The target is a bacterial toxin with this sequence: MKYEWDSEKNEWLKEERGISFEKILFHLARGDVWKLTDHPDQENYPGQRIYFVVVEDYIYLVPHVVEKDDIFLKTIIPSRKATQAYKKEQEG

The starting binder is a nanobody, numbered sequentially along its chain: EVQLLESGGGEVQPGGSLRLSCAASGFDLGDSVMSWYRQAPGKQREWVSTIYPANIPLYAESVKGRFTISRDNAKNTLYLQMSSLRAEDTAVYYCARDYDSPDGYDDDDDNIVWGQGTLVTVKP

The predicted pose of the binder on its target:
């Protein structure tokens, strides 16, 4: 299984969001995934799934598509709301 | 100038449906993290739903399966489709441009742009 991404998008993420696909990959390899869901709009986003990746107790939404043995990571979105849900679940 | 204008509120019977709209101006709604919040009389404002870039929605547990957040980027408009409405859904509903950084502070006034609200009343 290989992870791939757009290098130009990765540079944008580093500059604008302080996060990179390499950092996400490190956490994916550790199994730091709180959950994995399908994109709820499969008509407009067929085959797209979303990792909820835990990075330093914060949740990042990572939409991706799977082709054969490859996973193409589309972007990295920090989510305060997902983080709040994650922390509540960890307490309980 | 960034502005949000909600509409679509009204009175409805239990089990009914309403669609709220939020017209945005002064920014591109499609690049933003957009949320709905609500505030019942005498209660603190509570989060209802958020839509992220790539149209990824999240919902509060209390509305999951009943409410659908969506947006029309061509009209720069956010929507909340509410169904199976209950008396406890009675509140003023606010559209908001939320923040999307883990380094951001709480949802205080400096980071969130609020609309003026639209009242939804579900009769007992």
């Amino acid at each position: 299984m290989k992870y791939e991404w757009d290098s130009e998008k990765n540079e944008w993420l580093k500059e604008e969001r302080g996060i990179s696909f390499e950092k996400i990959l490190f956490h994916l390899a550790r199994g730091d995934v709180w959950k994995l869901t399908d994109h709820p709009d499969q008509e407009n986003y067929p085959g797209q799934r979303i990792y909820f990746v835990v990075v330093e107790d914060y949740i990042y939404l990572v939409p991706h598509v799977v082709e054969k043995d490859d996973i193409f990571l589309k972007t990295i979105i920090p989510s305060r709301k997902a983080t709040q849900a994650y922390k509540k679940e960890q307490e309980g | 100038e960034v502005q949000l204008l909600e509409s679509g509120g009204g009175e409805v019977q239990p089990g009914g449906s309403l669609r709220l709209s939020c017209a945005a101006s002064g920014f591109d709604l499609g690049d933003s993290v957009m949320s709905w919040y609500r505030q019942a009389p005498g209660k603190q404002r509570e989060w209802v739903s958020t839509i992220y870039p790539a149209n990824i929605p999240l919902y509060a547990e209390s509305v999951k399966g009943r409410f659908t957040i969506s947006r029309d980027n061509a009209k720069n408009t956010l929507y909340l489709q509410m169904s199976s409405l209950r008396a406890e859904d009675t509140a003023v509903y606010y559209c908001a441009r939320d923040y999307d950084s883990p380094d951001g502070y709480d949802d205080d006034d400096d980071n969130i742009v609020w609309g003026q609200g639209t009242l939804v009343t579900v009769k007992p």

Nothing here is measured in an experiment; all structures and binding outcomes are computed predictions.

In step 1, our model suggests that Y52V+Y99Q hinders recognition of the target. Binder Y52, in CDR2, rests against target L61, I77 and S79 and hydrogen-bonds to S79, whereas valine keeps only I77. Binder Y99, in CDR3, lies against target R80 and hydrogen-bonds to it, whereas glutamine only grazes it. Binder N55 also loses its hydrogen bond to target Y45. Either replacement could be responsible, and the starting design remains the current lead.

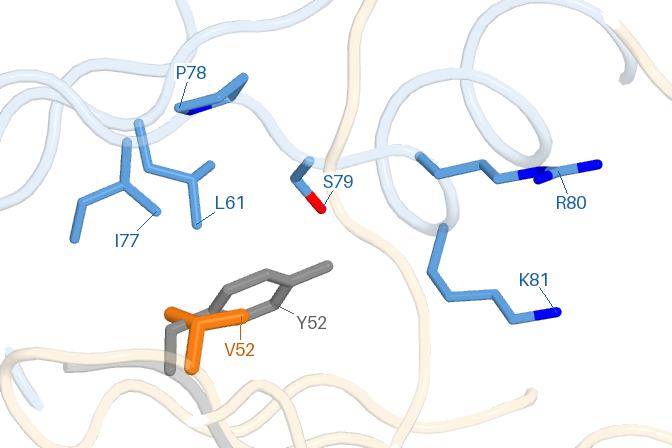
Y52V near target L61, I77 and S79, with the old side chain gray, the new one orange and target residues blue. Dashes in these pictures mark polar contacts in a single prediction; the text counts only contacts that most of the models share.

Step 2: assuming the binder acquires I56Q+D100R, the complex is predicted to be far less stable. Binder I56, in CDR2, sits against target I50 and P63, while D100, in CDR3, just brushes target P78. The variant cannot be placed reliably, so its contacts are unknown. Polar glutamine may suit the nonpolar patch poorly, but its effect cannot be separated from the charge reversal.

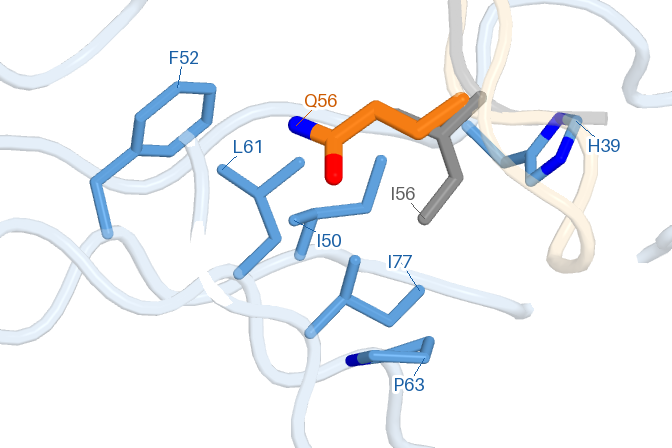
I56Q laid onto the earlier design's pose, near target I50 and P63.

Step 3 examines binding of the A54Y+D98E variant, and the computed result is a gain over the current lead. In CDR2, Y54 retains alanine's backbone hydrogen bond to target H39 and adds contact with target Y45, P63, K74 and T75. Binder P53 now meets target I77 as well. In CDR3, the salt bridge from D98 to target R80 gives way to a faint contact between E98 and target K81. A ring covering unused surface is a plausible explanation, although neither replacement is tested alone. Both are carried forward.

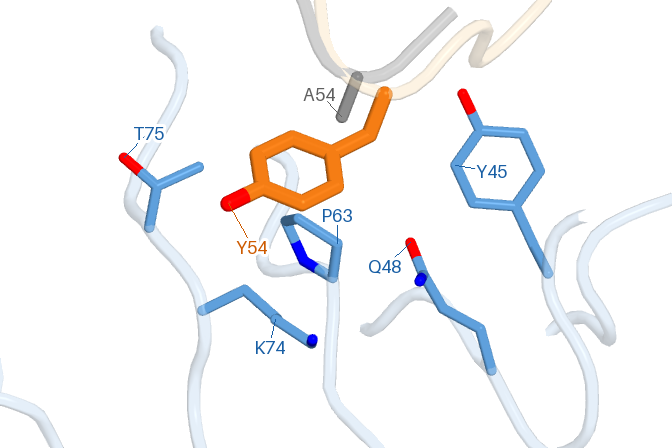
A54Y among target Y45, Q48, P63, K74 and T75.

For the Y52W variant in step 4, the modelled interface binds far worse. Tyrosine fits against target L61, I77 and S79, but tryptophan yields no dependable arrangement of the complex. Aromatic character alone seems insufficient: the larger ring system may not fit, and it lacks tyrosine's hydroxyl.

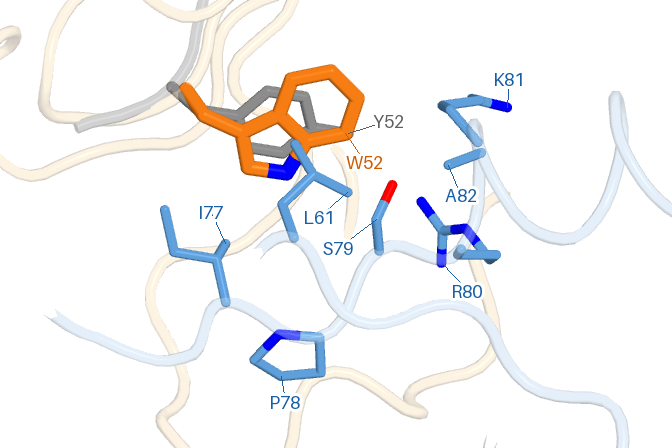
Y52W near target L61, I77 and S79.

Under P102N, step 5, the interface is expected to become neither stronger nor weaker. This CDR3 proline leans on target R17 and P78. Asparagine instead meets target W12 and makes a backbone hydrogen bond to R17. The exchange appears roughly even, and the current lead keeps proline.

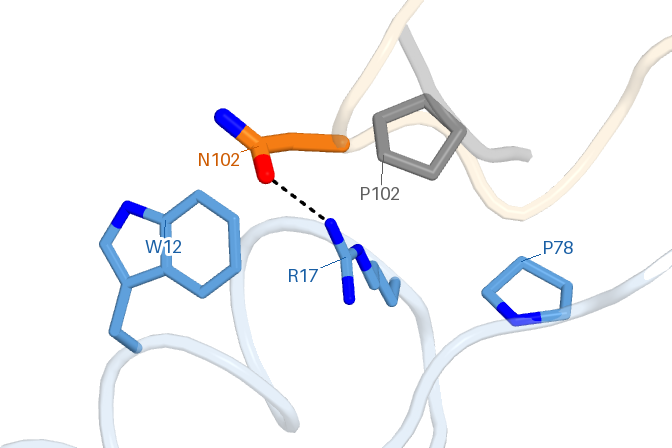
P102N with target W12, R17 and P78.

In step 6, our model suggests that Y52A greatly hinders recognition of the target. Alanine scarcely reaches target L61 and I77, and the hydrogen bond to S79 disappears. Binder I56 gains contact with target L61, and binder E98 forms a salt bridge with target R80, but these apparently cannot make up for reducing the tyrosine side chain to a methyl group.

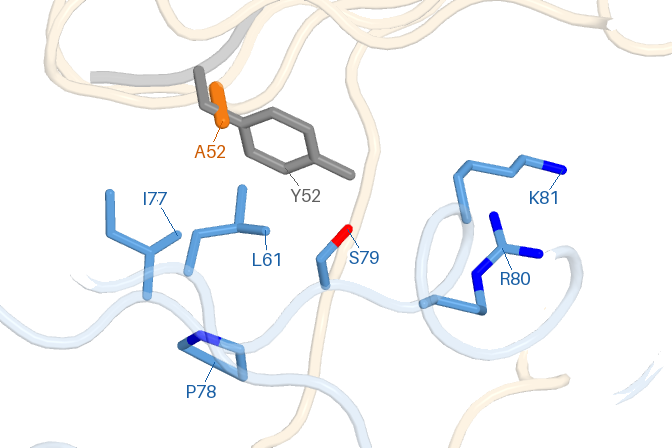
Y52A beside target L61, I77 and S79.

Step 7: assuming the binder acquires P102Y, the complex is predicted to be about as stable as before. Proline's contacts with target R17 and P78 vanish, and tyrosine finds no lasting partner. Together with P102N, this suggests that the proline contributes little. The replacement is not kept.

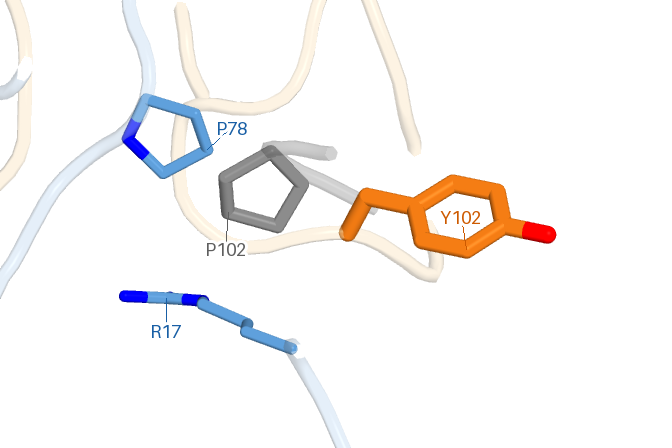
P102Y with target R17 and P78.

Step 8 examines binding of the P53E variant, and the prediction is an improvement on the current lead. Like proline, glutamate at this CDR2 position lies against target I77, but it adds a salt bridge to target R17. Its methylene groups probably preserve the nonpolar contact while its carboxylate reaches the positive charge. E53 joins the current lead.

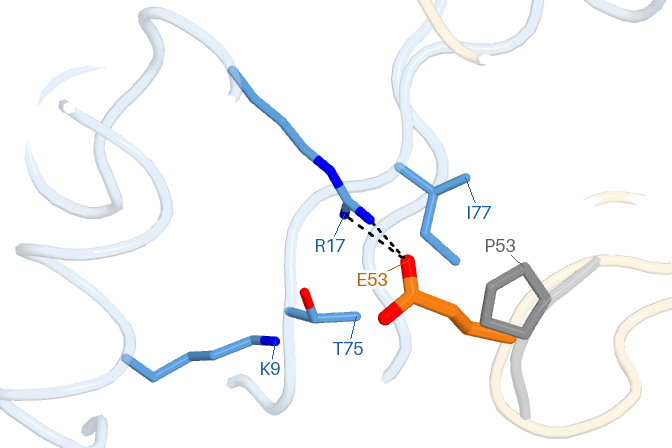
P53E among target K9, R17, T75 and I77.

For the Y105W variant in step 9, the modelled interface binds much as before. Binder Y105, in CDR3, has no persistent target contact, whereas tryptophan lies across target Y58, P78, S79 and R80. The contacts do not explain why this brings no benefit. Tyrosine stays.

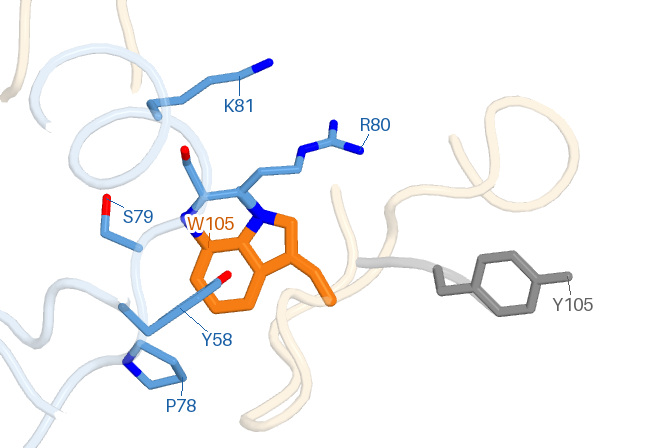
Y105W near target Y58, P78, S79 and R80, with the old binder laid onto the new pose.

Under Y52L+E53I, step 10, the interface is expected to become much weaker. The variant has no trustworthy placement on the target. Leucine cannot supply tyrosine's side-chain hydrogen bonding near target S79, and isoleucine cannot form glutamate's salt bridge to target R17. Both losses may matter, but their shares are unknown.

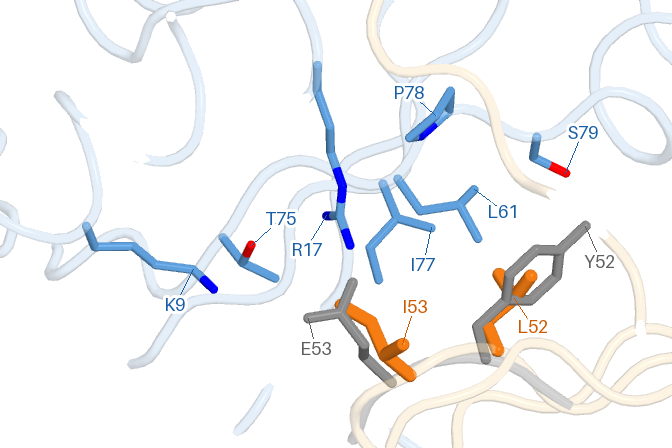
Y52L+E53I laid onto the earlier design's pose, near target R17, L61, I77 and S79.

In step 11, our model suggests that I112Y has little effect on recognition of the target. The CDR3 isoleucine makes no consistent contact, while tyrosine hydrogen-bonds to target R80. Meanwhile, binder D108 loses its salt bridge to that same arginine, so one interaction may simply substitute for another. The current lead is unchanged.

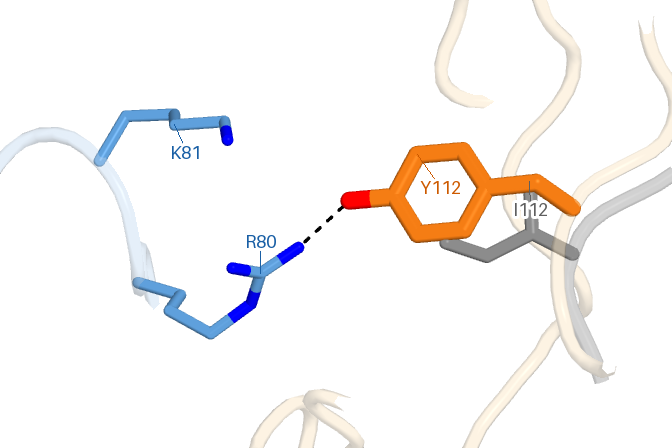
I112Y with target R80 and K81.

Step 12: assuming the binder acquires D100W, the computed complex is roughly as stable as before. Aspartate only skims target P78, whereas tryptophan settles against target E16 and R17. Binder P102 loses its contact with target P78, which may cancel any benefit. Aspartate is retained.

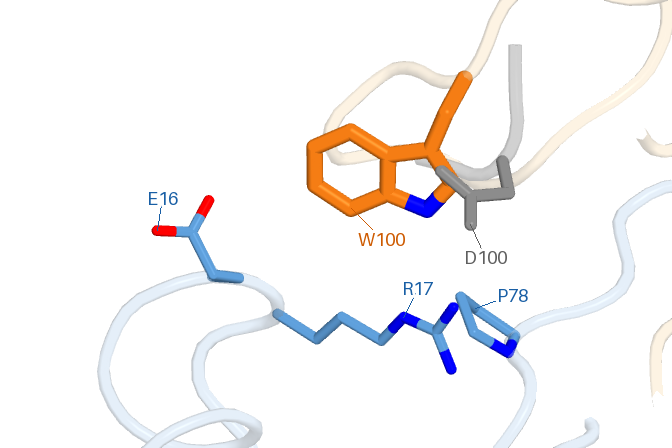
D100W with target E16, R17 and P78.

Step 13 examines binding of the Y52N variant, and the predicted result is a large loss relative to the current lead. No reliable binding geometry emerges. Asparagine can form hydrogen bonds, but it is probably too short and polar to cover target L61 and I77 and reach S79 as tyrosine does.

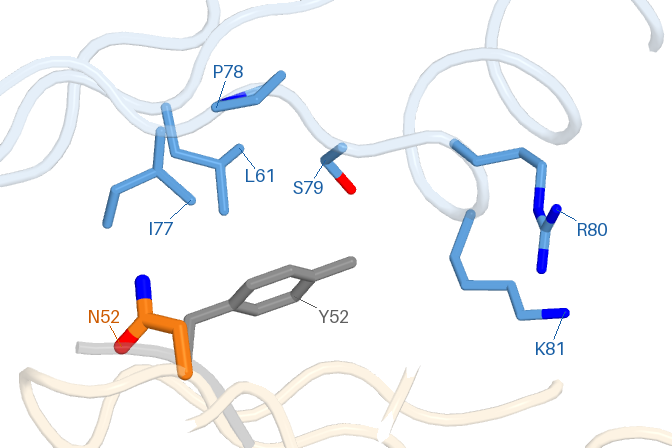
Y52N laid onto the earlier design's pose, near target L61, I77 and S79.

For the G104H variant in step 14, the modelled interface binds better. Glycine and histidine alike make only glancing contact with target Y58 and R80, so direct contacts at this CDR3 position do not explain the result. Elsewhere, binder framework residue Y37 gains a hydrogen bond to target R80 and contact with K81, and binder Y105 gains a backbone hydrogen bond to target Q84. Binder D108 loses its salt bridge to target R80. Replacing a flexible glycine may favor a loop shape that seats the binder better. H104 is carried forward.

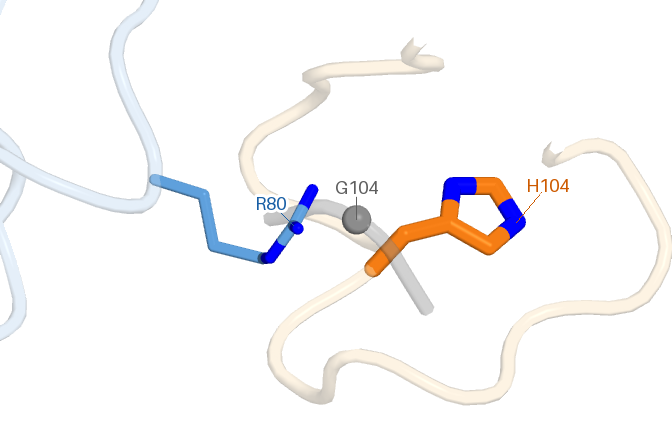
G104H with target R80.

Under Y52N, now applied to the H104 design in step 15, the interface is expected to become much weaker. Again the variant cannot be positioned with confidence. The change in CDR3 does not seem to relieve the dependence on tyrosine's contacts with target L61, I77 and S79.

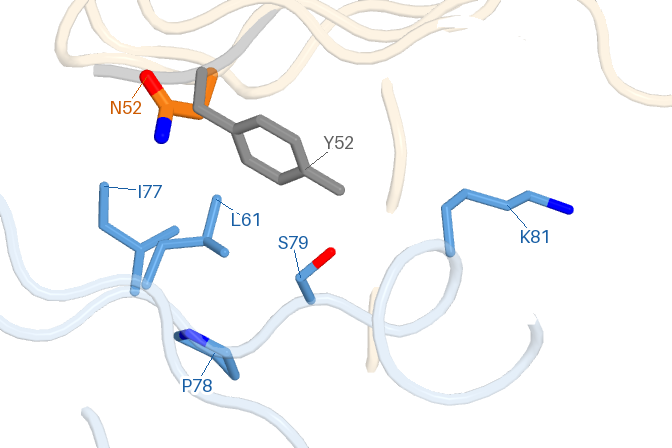
Y52N laid onto the earlier design's pose, beside target L61, I77, S79 and K81.

In step 16, our model suggests that Y52I+H104R severely hinders recognition of the target. Isoleucine keeps only target I77 among tyrosine's partners. Arginine engages more than histidine does, forming a salt bridge with target E56, resting on Y58 and hydrogen-bonding to Y60. However, binder Y37 loses its interactions with target R80 and K81, and binder N55 loses its hydrogen bond to target Y45. Earlier steps make the removal of Y52 the likelier cause, although this pair does not isolate it. Neither replacement is kept.

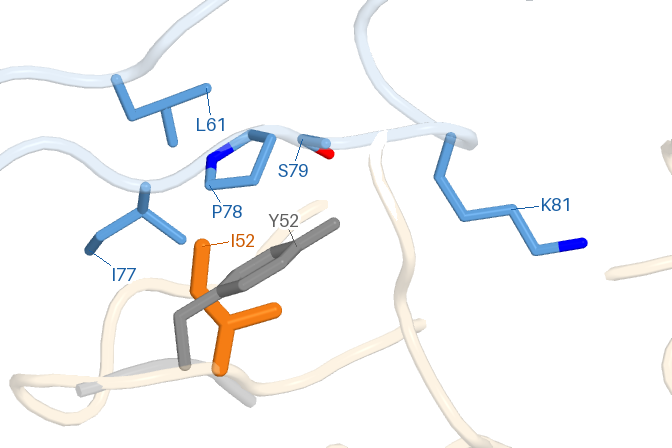
Y52I near target L61, I77 and S79.

The best design overall carries P53E+A54Y+D98E+G104H. It is predicted to bind far better than the start, with a confidently modelled interface, and its sequence is: EVQLLESGGGEVQPGGSLRLSCAASGFDLGDSVMSWYRQAPGKQREWVSTIYEYNIPLYAESVKGRFTISRDNAKNTLYLQMSSLRAEDTAVYYCAREYDSPDHYDDDDDNIVWGQGTLVTVKP

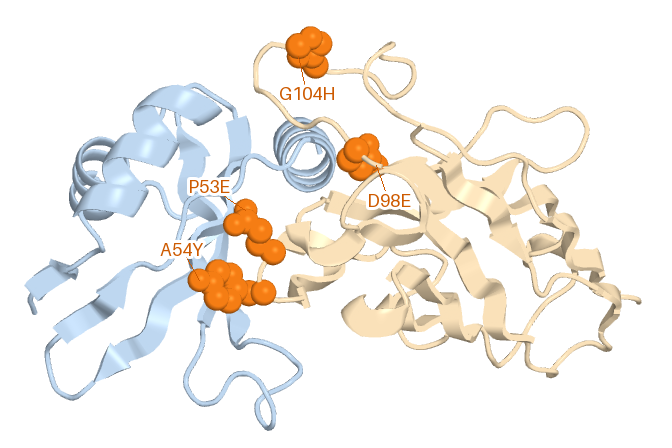
The whole final complex, with the target pale blue, the binder pale orange and side chains that differ from the start as orange spheres.

Against this target, the predictions favor a binder anchored by CDR2, above all by tyrosine at position 52, which combines nonpolar contact at target L61 and I77 with a hydrogen bond to S79. Beside it, they favor glutamate at 53 to pair with target R17. They also support a broad aromatic side chain at 54 and a hydrophobic one at 56, though both conclusions rest on paired replacements.

In the final model, the positive charges of target R80 and K81 are met by acidic CDR3 residues E98, D100 and D107 and by the binder's framework aromatics Y37 and W47. Histidine is favored over glycine at binder position 104, perhaps indirectly. The replacements tried singly at 100, 102, 105 and 112 leave predicted binding about level, so added contacts alone do not promise a gain. The predictions argue most clearly against replacing binder Y52, whether with a smaller, aliphatic, polar or larger aromatic side chain.